Mutations in a minibinder against a putative thioredoxin family protein

The binder covers a patch of loops and a short stretch of helix on a putative thioredoxin family protein from Leptospirillum ferrooxidans. This surface mixes aromatic and aliphatic side chains with charged residues and exposed backbone, and the 77-residue binder lays a four-stranded sheet across it. Every structure and every effect on binding described here is computed, not measured.

Target sequence: MCVVPVKASTEGKLAPDISLHDMNGKIWTLSSLRGKWVLLNFWATWCGPCIKEMPDLEHFSQTPTAKRMVILAVSESLASHKKIVDFLGKYHITYTVLNDSFGEVADSYHVRGLPSSALISPDGHLVWFLEGAIPFSSPDFQKTYLPKAFFSGASR

Starting binder: LRKEDLPPDVSDGRASQEVRNDDYVFNFFYYREGGRRMLKVRQWGPSPMVQLIYEVPPEVDWREVAVRVYNEMRRRR

The predicted pose of the binder on its target:
Amino acid sequence: MCVVPVKASTEGKLAPDISLHDMNGKIWTLSSLRGKWVLLNFWATWCGPCIKEMPDLEHFSQTPTAKRMVILAVSESLASHKKIVDFLGKYHITYTVLNDSFGEVADSYHVRGLPSSALISPDGHLVWFLEGAIPFSSPDFQKTYLPKAFFSGASR
Amino acid sequence: LRKEDLPPDVSDGRASQEVRNDDYVFNFFYYREGGRRMLKVRQWGPSPMVQLIYEVPPEVDWREVAVRVYNEMRRRR
């Protein structure tokens, strides 16, 4: 991973709200997740680099660090529900996937490339937004991209 | 890409379709906004995503506009 020295939390803006169904039909609303750290991952079934990072994100999702946050993988695929579910099963994905079937969340977050990721604080503010694959399981990821507040508050 | 490859203009006023061509993926979103008929076209690819938004005239099938936009965006290098 190439770390650019910019943009850990330069804006601090209230993150655009999200209200999307997961693959089981449950509605996830970002504004209902106050008090929790949220990691967003924007991906698509046709995105090669996204697919390449999926095993790493799945592995991270099983770690103690990931238990202290909510991971929401936002699909920008316009494939049918069945095709997305089959795809996730093929790759043994267990983290929560949301369907942005009309692209509104990608618009709100100004997603210009996939994969992209965002970290949202318990107060609902956008801490950072990054384009490109991230080695989620690397100690460098946790050291570089999870702020001190995550570690001091997240165990509660 | 042909008009018939896209969902018809239906009474719910929304449609979406994904079309792959080489290294590019096109997303078409047909929707209504304030009584206007809108078409959003996204091109995902090796370069940053390009998105264009059009208003579809009242008597025009949105799919005709989508095909024209698709061909226009493909003519670029």
């Amino acid at each position: 991973m190439c770390v650019v020295p910019v943009k850990a939390s330069t804006e601090g803006k209230l993150a655009p709200d999200i209200s999307l169904h997961d693959m089981n039909g449950k509605i996830w609303t970002l504004s209902s997740l106050r008090g929790k750290w949220v990691l967003l991952n924007f991906w698509a079934t046709w995105c090669g680099p996204c697919i390449k990072e999926m095993p790493d994100l799945e592995h991270f999702s099983q770690t103690p660090t990931a238990k202290r946050m909510v991971i929401l993988a936002v699909s920008e695929s316009l494939a049918s529900h069945k095709k997305i579910v089959d795809f996730l099963g093929k790759y043994h994905i267990t983290y929560t996937v949301l369907n942005d079937s009309f692209g509104e969340v990608a618009d709100s977050y100004h997603v210009r490339g996939l994969p992209s990721s965002a970290l949202i604080s318990p107060d609902g503010h956008l801490v950072w937004f990054l384009e490109g694959a991230i080695p989620f399981s690397s100690p460098d990821f946790q050291k570089t991209y999870l702020p001190k507040a995550f570690f001091s508050g997240a165990s509660r | 890409l042909r008009k018939e490859d896209l969902p018809p203009d239906v009474s719910d006023g929304r449609a979406s379709q994904e079309v792959r061509n080489d290294d590019y993926v096109f997303n078409f979103f047909y929707y209504r906004e304030g009584g206007r008929r809108m078409l959003k076209v996204r091109q995902w690819g090796p370069s940053p995503m390009v998105q264009l938004i059009y208003e579809v005239p009242p008597e025009v099938d949105w799919r005709e506009v989508a095909v024209r936009v698709y061909n226009e965006m493909r003519r670029r290098r």

Target residues are labelled as such, and all others belong to the binder. Each design is compared with the reference, the best design up to that point, which is initially the starting binder.

Design 1 combines F29Y, Y30L, R42Q and N71D. F29 rests on target L78, F102 and G103, while R42 forms salt bridges with target E76 and D107 and hydrogen-bonds to the target G103 backbone. Y30 and N71 make no lasting contact. The set is expected to reduce affinity. Y29 keeps the same partners, but Q42 only grazes target G103, and K40 also loses its bridge to target D107. Removing a positive charge beside acidic residues is the likeliest cause.

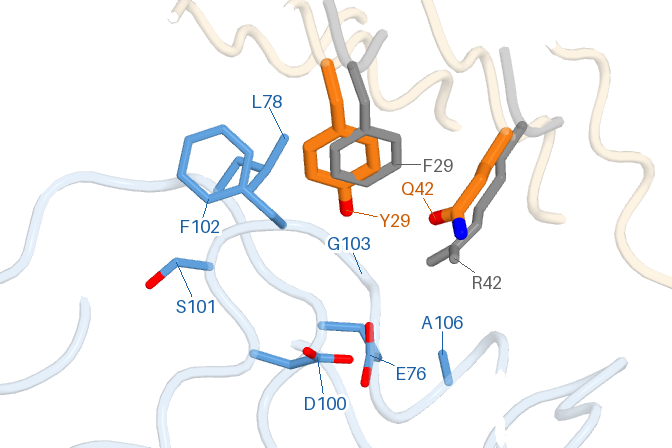
F29Y and R42Q near target E76, L78, F102 and G103, with old side chains gray, new ones orange and target residues blue. Dashes in these pictures mark polar contacts in a single prediction; the text follows the consensus of the predictions, so the two can differ.

Design 2 carries E18D, N27D, R42N and Q51L. E18 hydrogen-bonds to target W46 and the target L78 backbone, N27 lies against target L78, and R42 and Q51 both engage target D107. A large loss is predicted. The binder cannot be placed reliably, so its contacts are unknown, but a more negative face plausibly suits the target's acidic residues poorly.

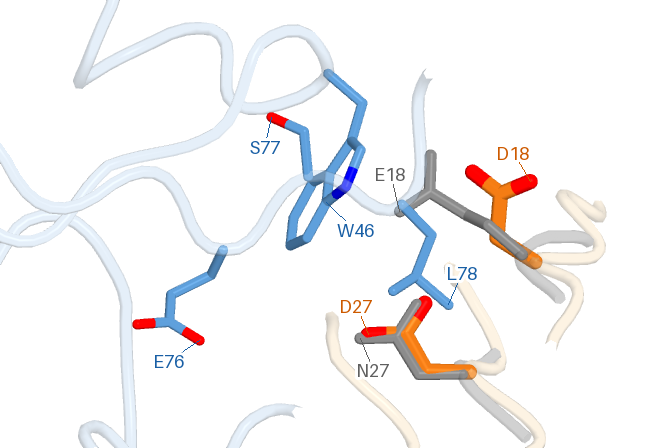
E18D and N27D with target W46, E76, S77 and L78.

Design 3 pairs S16I with N27Q, at positions touching target F102 and L78 respectively. The pair is expected to enhance affinity and enters the reference. I16 offers target F102 more nonpolar surface, while the longer Q27 keeps its contact and adds a hydrogen bond to the target E76 backbone. Either change could be responsible.

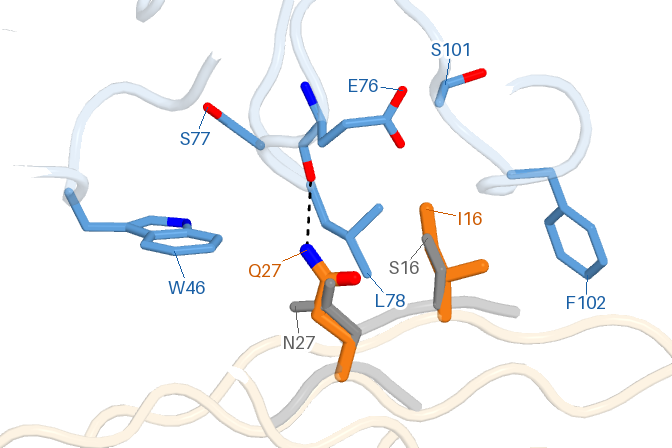
S16I and N27Q with target E76, L78 and F102.

Design 4 introduces E18K and Y30F. E18 bonds to and lies against target W46 and L78, whereas Y30 has no stable partner. The predicted loss is large. K18 still touches target W46 and finds the target S77 backbone, but both original hydrogen bonds disappear, and I16 leaves target F102. The likely problem is that lysine cannot accept hydrogen bonds as glutamate does.

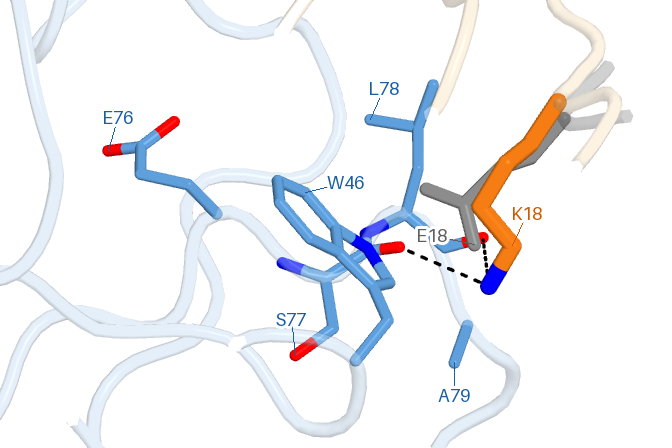
E18K beside target W46, S77 and L78.

Design 5 makes Q17H and R42K. Q17 brushes target L78, and R42 engages the target G103 backbone and target D107. The result is a predicted gain, and both mutations are carried forward. K42 preserves the hydrogen bond and salt bridge, H17 remains marginal, and Q51 loses its bond to target D107. These contacts do not explain the gain.

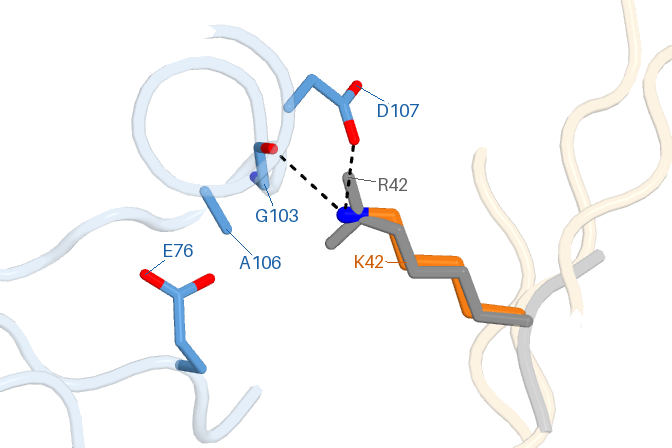
R42K with target E76, G103, A106 and D107.

Design 6 combines E18V, R20F, K40T and W44M. E18 bonds to target W46 and L78, R20 grazes target W46, K40 pairs with target D107, and W44 nestles among target W46, V111, G113 and L114. Affinity is expected to fall sharply. No dependable pose emerges, perhaps because hydrogen bonds, a charge pair and a broad ring are removed together.

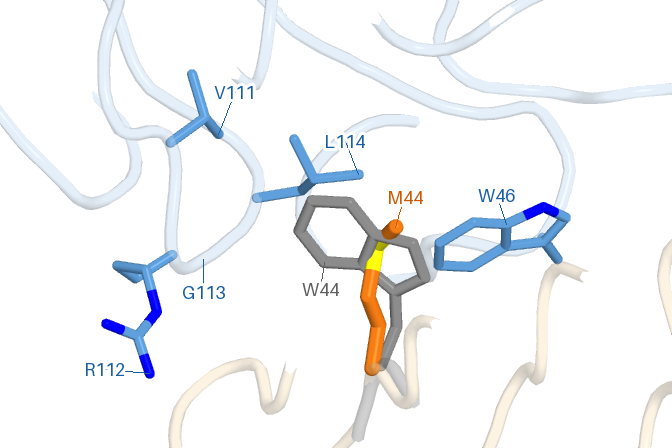
W44M, laid onto the earlier design's pose, with target W46, V111, G113 and L114.

Design 7 carries R14V, E18D, F28V and Y30H. R14 lies on target F102, E18 holds target W46 and L78, and F28 and Y30 skim target L78 and F102 respectively. This brings a large predicted loss. D18 has no lasting contact, V14 hardly reaches target F102, and I16 slips off that ring. Aspartate keeps the charge but is probably too short, though the other mutations may contribute.

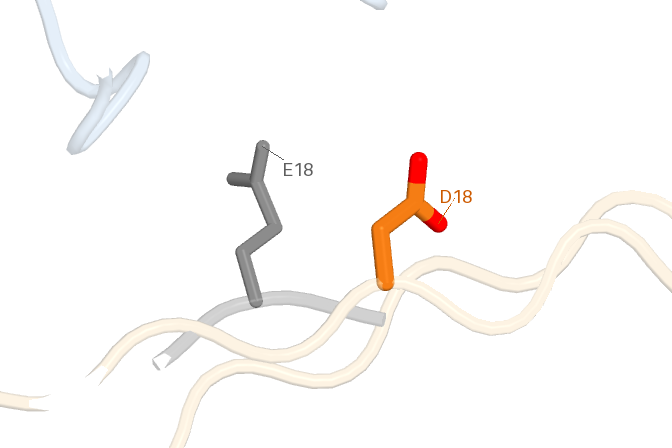
E18D, with the old binder laid onto the new pose and no target residue near enough to draw.

Design 8 pairs R14V with W44V. R14 covers target F102, and W44 spans target W46, V111, G113 and L114. The pair is expected to reduce affinity greatly, and the modelled placement is too uncertain to give contacts. Valine probably cannot fill the space of a tryptophan, although R14V may share the cost.

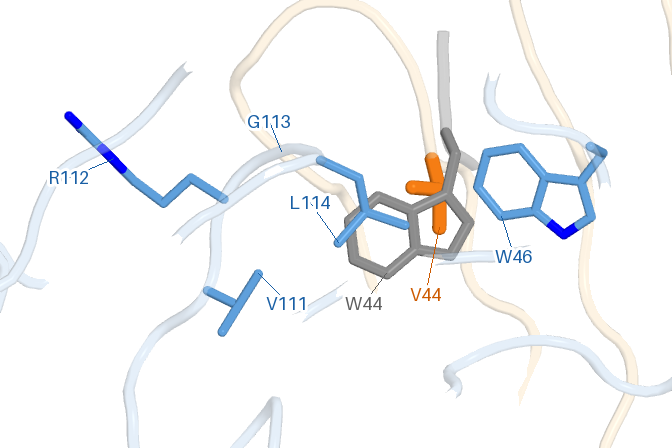
W44V with target W46, V111, G113 and L114.

Design 9 introduces V25M and K40V. V25 sits against target W46, and K40 forms a salt bridge with target D107. A loss is predicted. M25 keeps its partner, but V40 has none. The missing bridge seems to outweigh new hydrogen bonds from E18 and R20 to the target backbone, though E18 also stops resting against target W46.

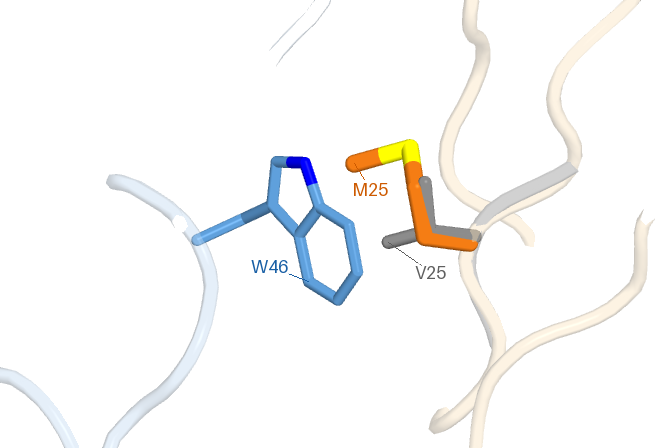
V25M beside target W46.

Design 10 makes F29S and Y30K. F29 covers target L78, F102 and G103, while Y30 only brushes target F102. The outcome is a large predicted loss. S29 retains a faint contact with target F102, K30 has none, and I16 loses a contact it makes with target L78 in the reference. Serine probably leaves this nonpolar patch poorly covered.

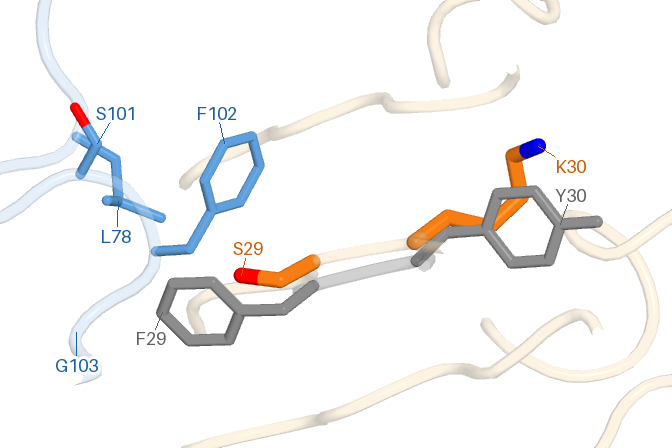
F29S and Y30K with target L78, F102 and G103.

Design 11 changes two loop residues through R14Q and P48E. R14 rests on target F102, and P48 grazes target R112. The mutations are expected to reduce affinity. Both replacements keep the same contacts, so the cause is unclear; added negative charge or a looser loop are possibilities.

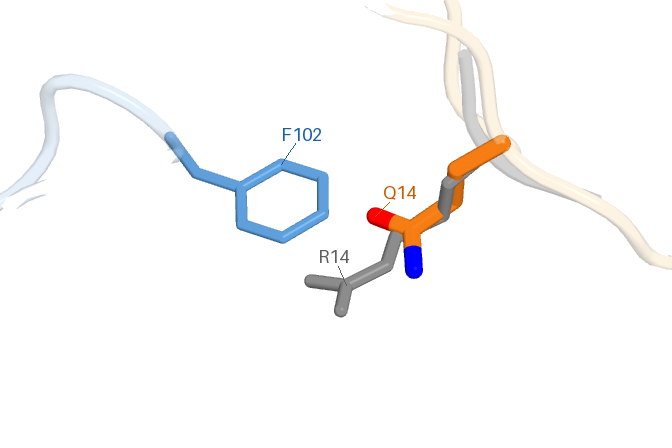
R14Q beside target F102.

Design 12 combines D9E and S47G in loops, L52E in the fourth strand and V69A in the helix. None of the old residues steadily touches the target. The set is expected to enhance affinity, and all four join the reference. The new residues also stay off the target, but R14 gains a salt bridge with target E104. This suggests an indirect effect that cannot be assigned to any one mutation.

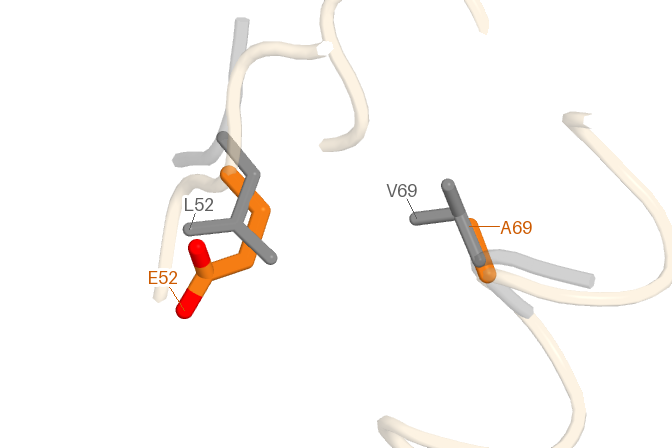
L52E and V69A, with no target residue near enough to draw.

Design 13 carries E18L and P48D. E18 hydrogen-bonds to target W46 and L78, and P48 lightly meets target R112. A large predicted loss follows. L18 touches the same residues without the bonds, suggesting that bulk alone is insufficient. D48 gains a salt bridge with target R112 but approaches target E131, where repulsion may add to the cost.

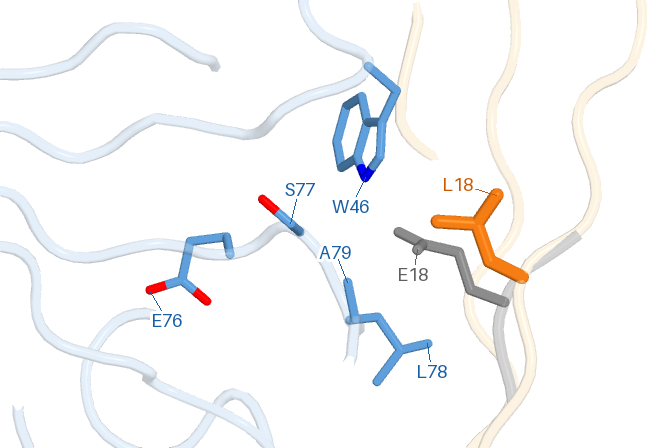
E18L with target W46, S77 and L78.

Design 14 pairs E18K with V25P. Both old residues lie against target W46, and E18 hydrogen-bonds to it and to target L78. Predicted affinity drops steeply. K18 bonds only to the target S77 backbone, while P25 keeps its contact. R14 loses target E104, and W44 loses target V111. Charge reversal is again suspect, and proline may distort the second strand.

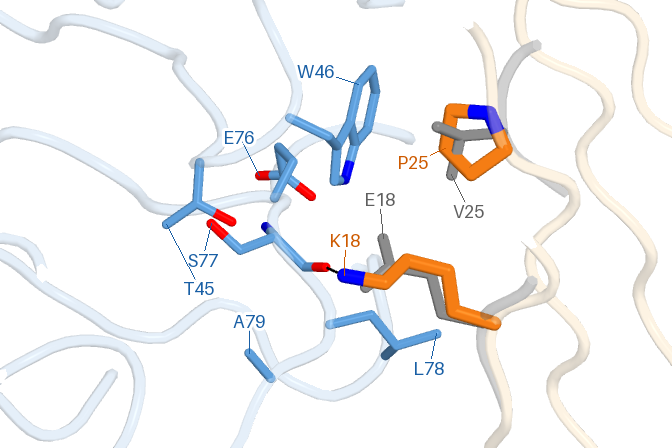
E18K and V25P with target W46, S77 and L78.

Design 15 makes E18I and W44L. Both old residues meet target W46, with E18 also reaching target L78, and W44 target V111, G113 and L114. The predicted loss is large, and no trustworthy pose results. Aliphatic side chains presumably replace neither the carboxylate's bonds nor the indole's flat surface.

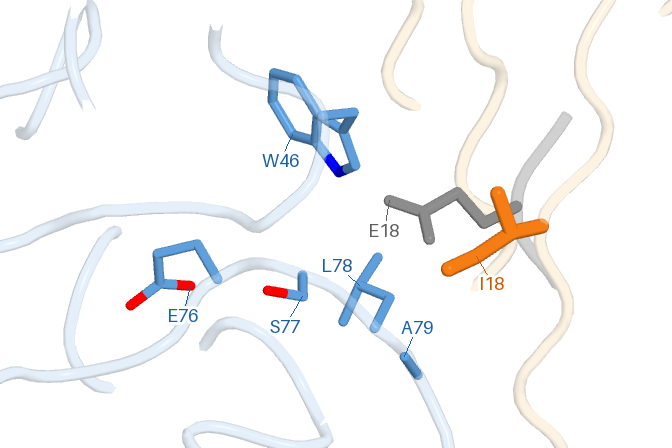
E18I with target W46, S77 and L78.

Design 16 introduces E18S and R20V. E18 bonds to target W46 and L78, and R20 skims target W46. The pair is expected to reduce affinity. S18 only brushes target S77 and L78, and V20 makes no stable contact. The loss is milder than in other designs that alter E18, perhaps because serine forfeits the bonds without adding awkward bulk or charge, but the accompanying mutations differ.

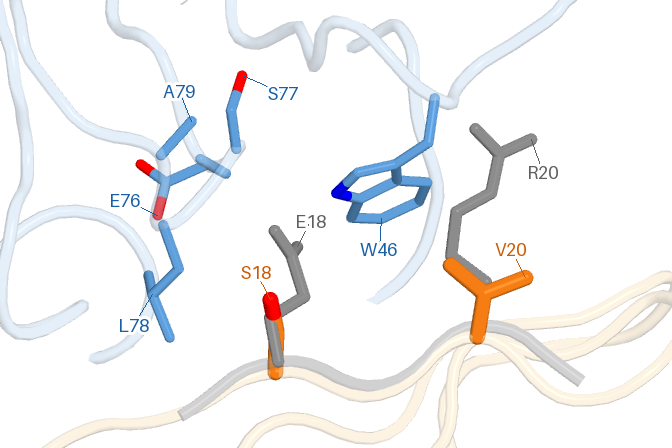
E18S and R20V with target W46, S77 and L78.

Design 12 is the best overall, with a large predicted gain over the start. It carries D9E, S16I, Q17H, N27Q, R42K, S47G, L52E and V69A.

Final binder: LRKEDLPPEVSDGRAIHEVRNDDYVFQFFYYREGGRRMLKVKQWGPGPMVQEIYEVPPEVDWREVAVRAYNEMRRRR

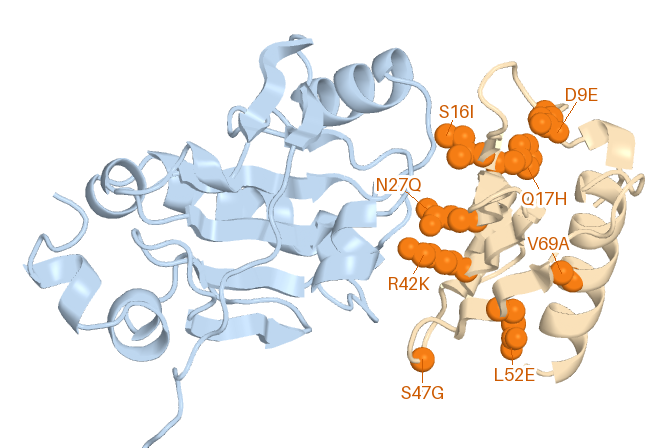
The final complex, with the target pale blue, the binder pale orange and side chains that differ from the start as orange spheres.

The predictions favor a binder that meets target W46 with glutamate at position 18, tryptophan at 44 and a nonpolar residue such as valine at 25. Over target L78 and F102 they favor an aromatic ring at 29, supported by I16 and R14, with R14 also reaching target E104. Positive side chains at 40 and 42 suit target D107, while Q27 and the M49 backbone hydrogen-bond to the backbone of target E76 and R112 respectively. Since every mutation comes with others, these individual preferences are inferences. The predictions argue against replacing E18, even with aspartate, shrinking F29 or W44, and removing the positive charge at 14, 40 or 42.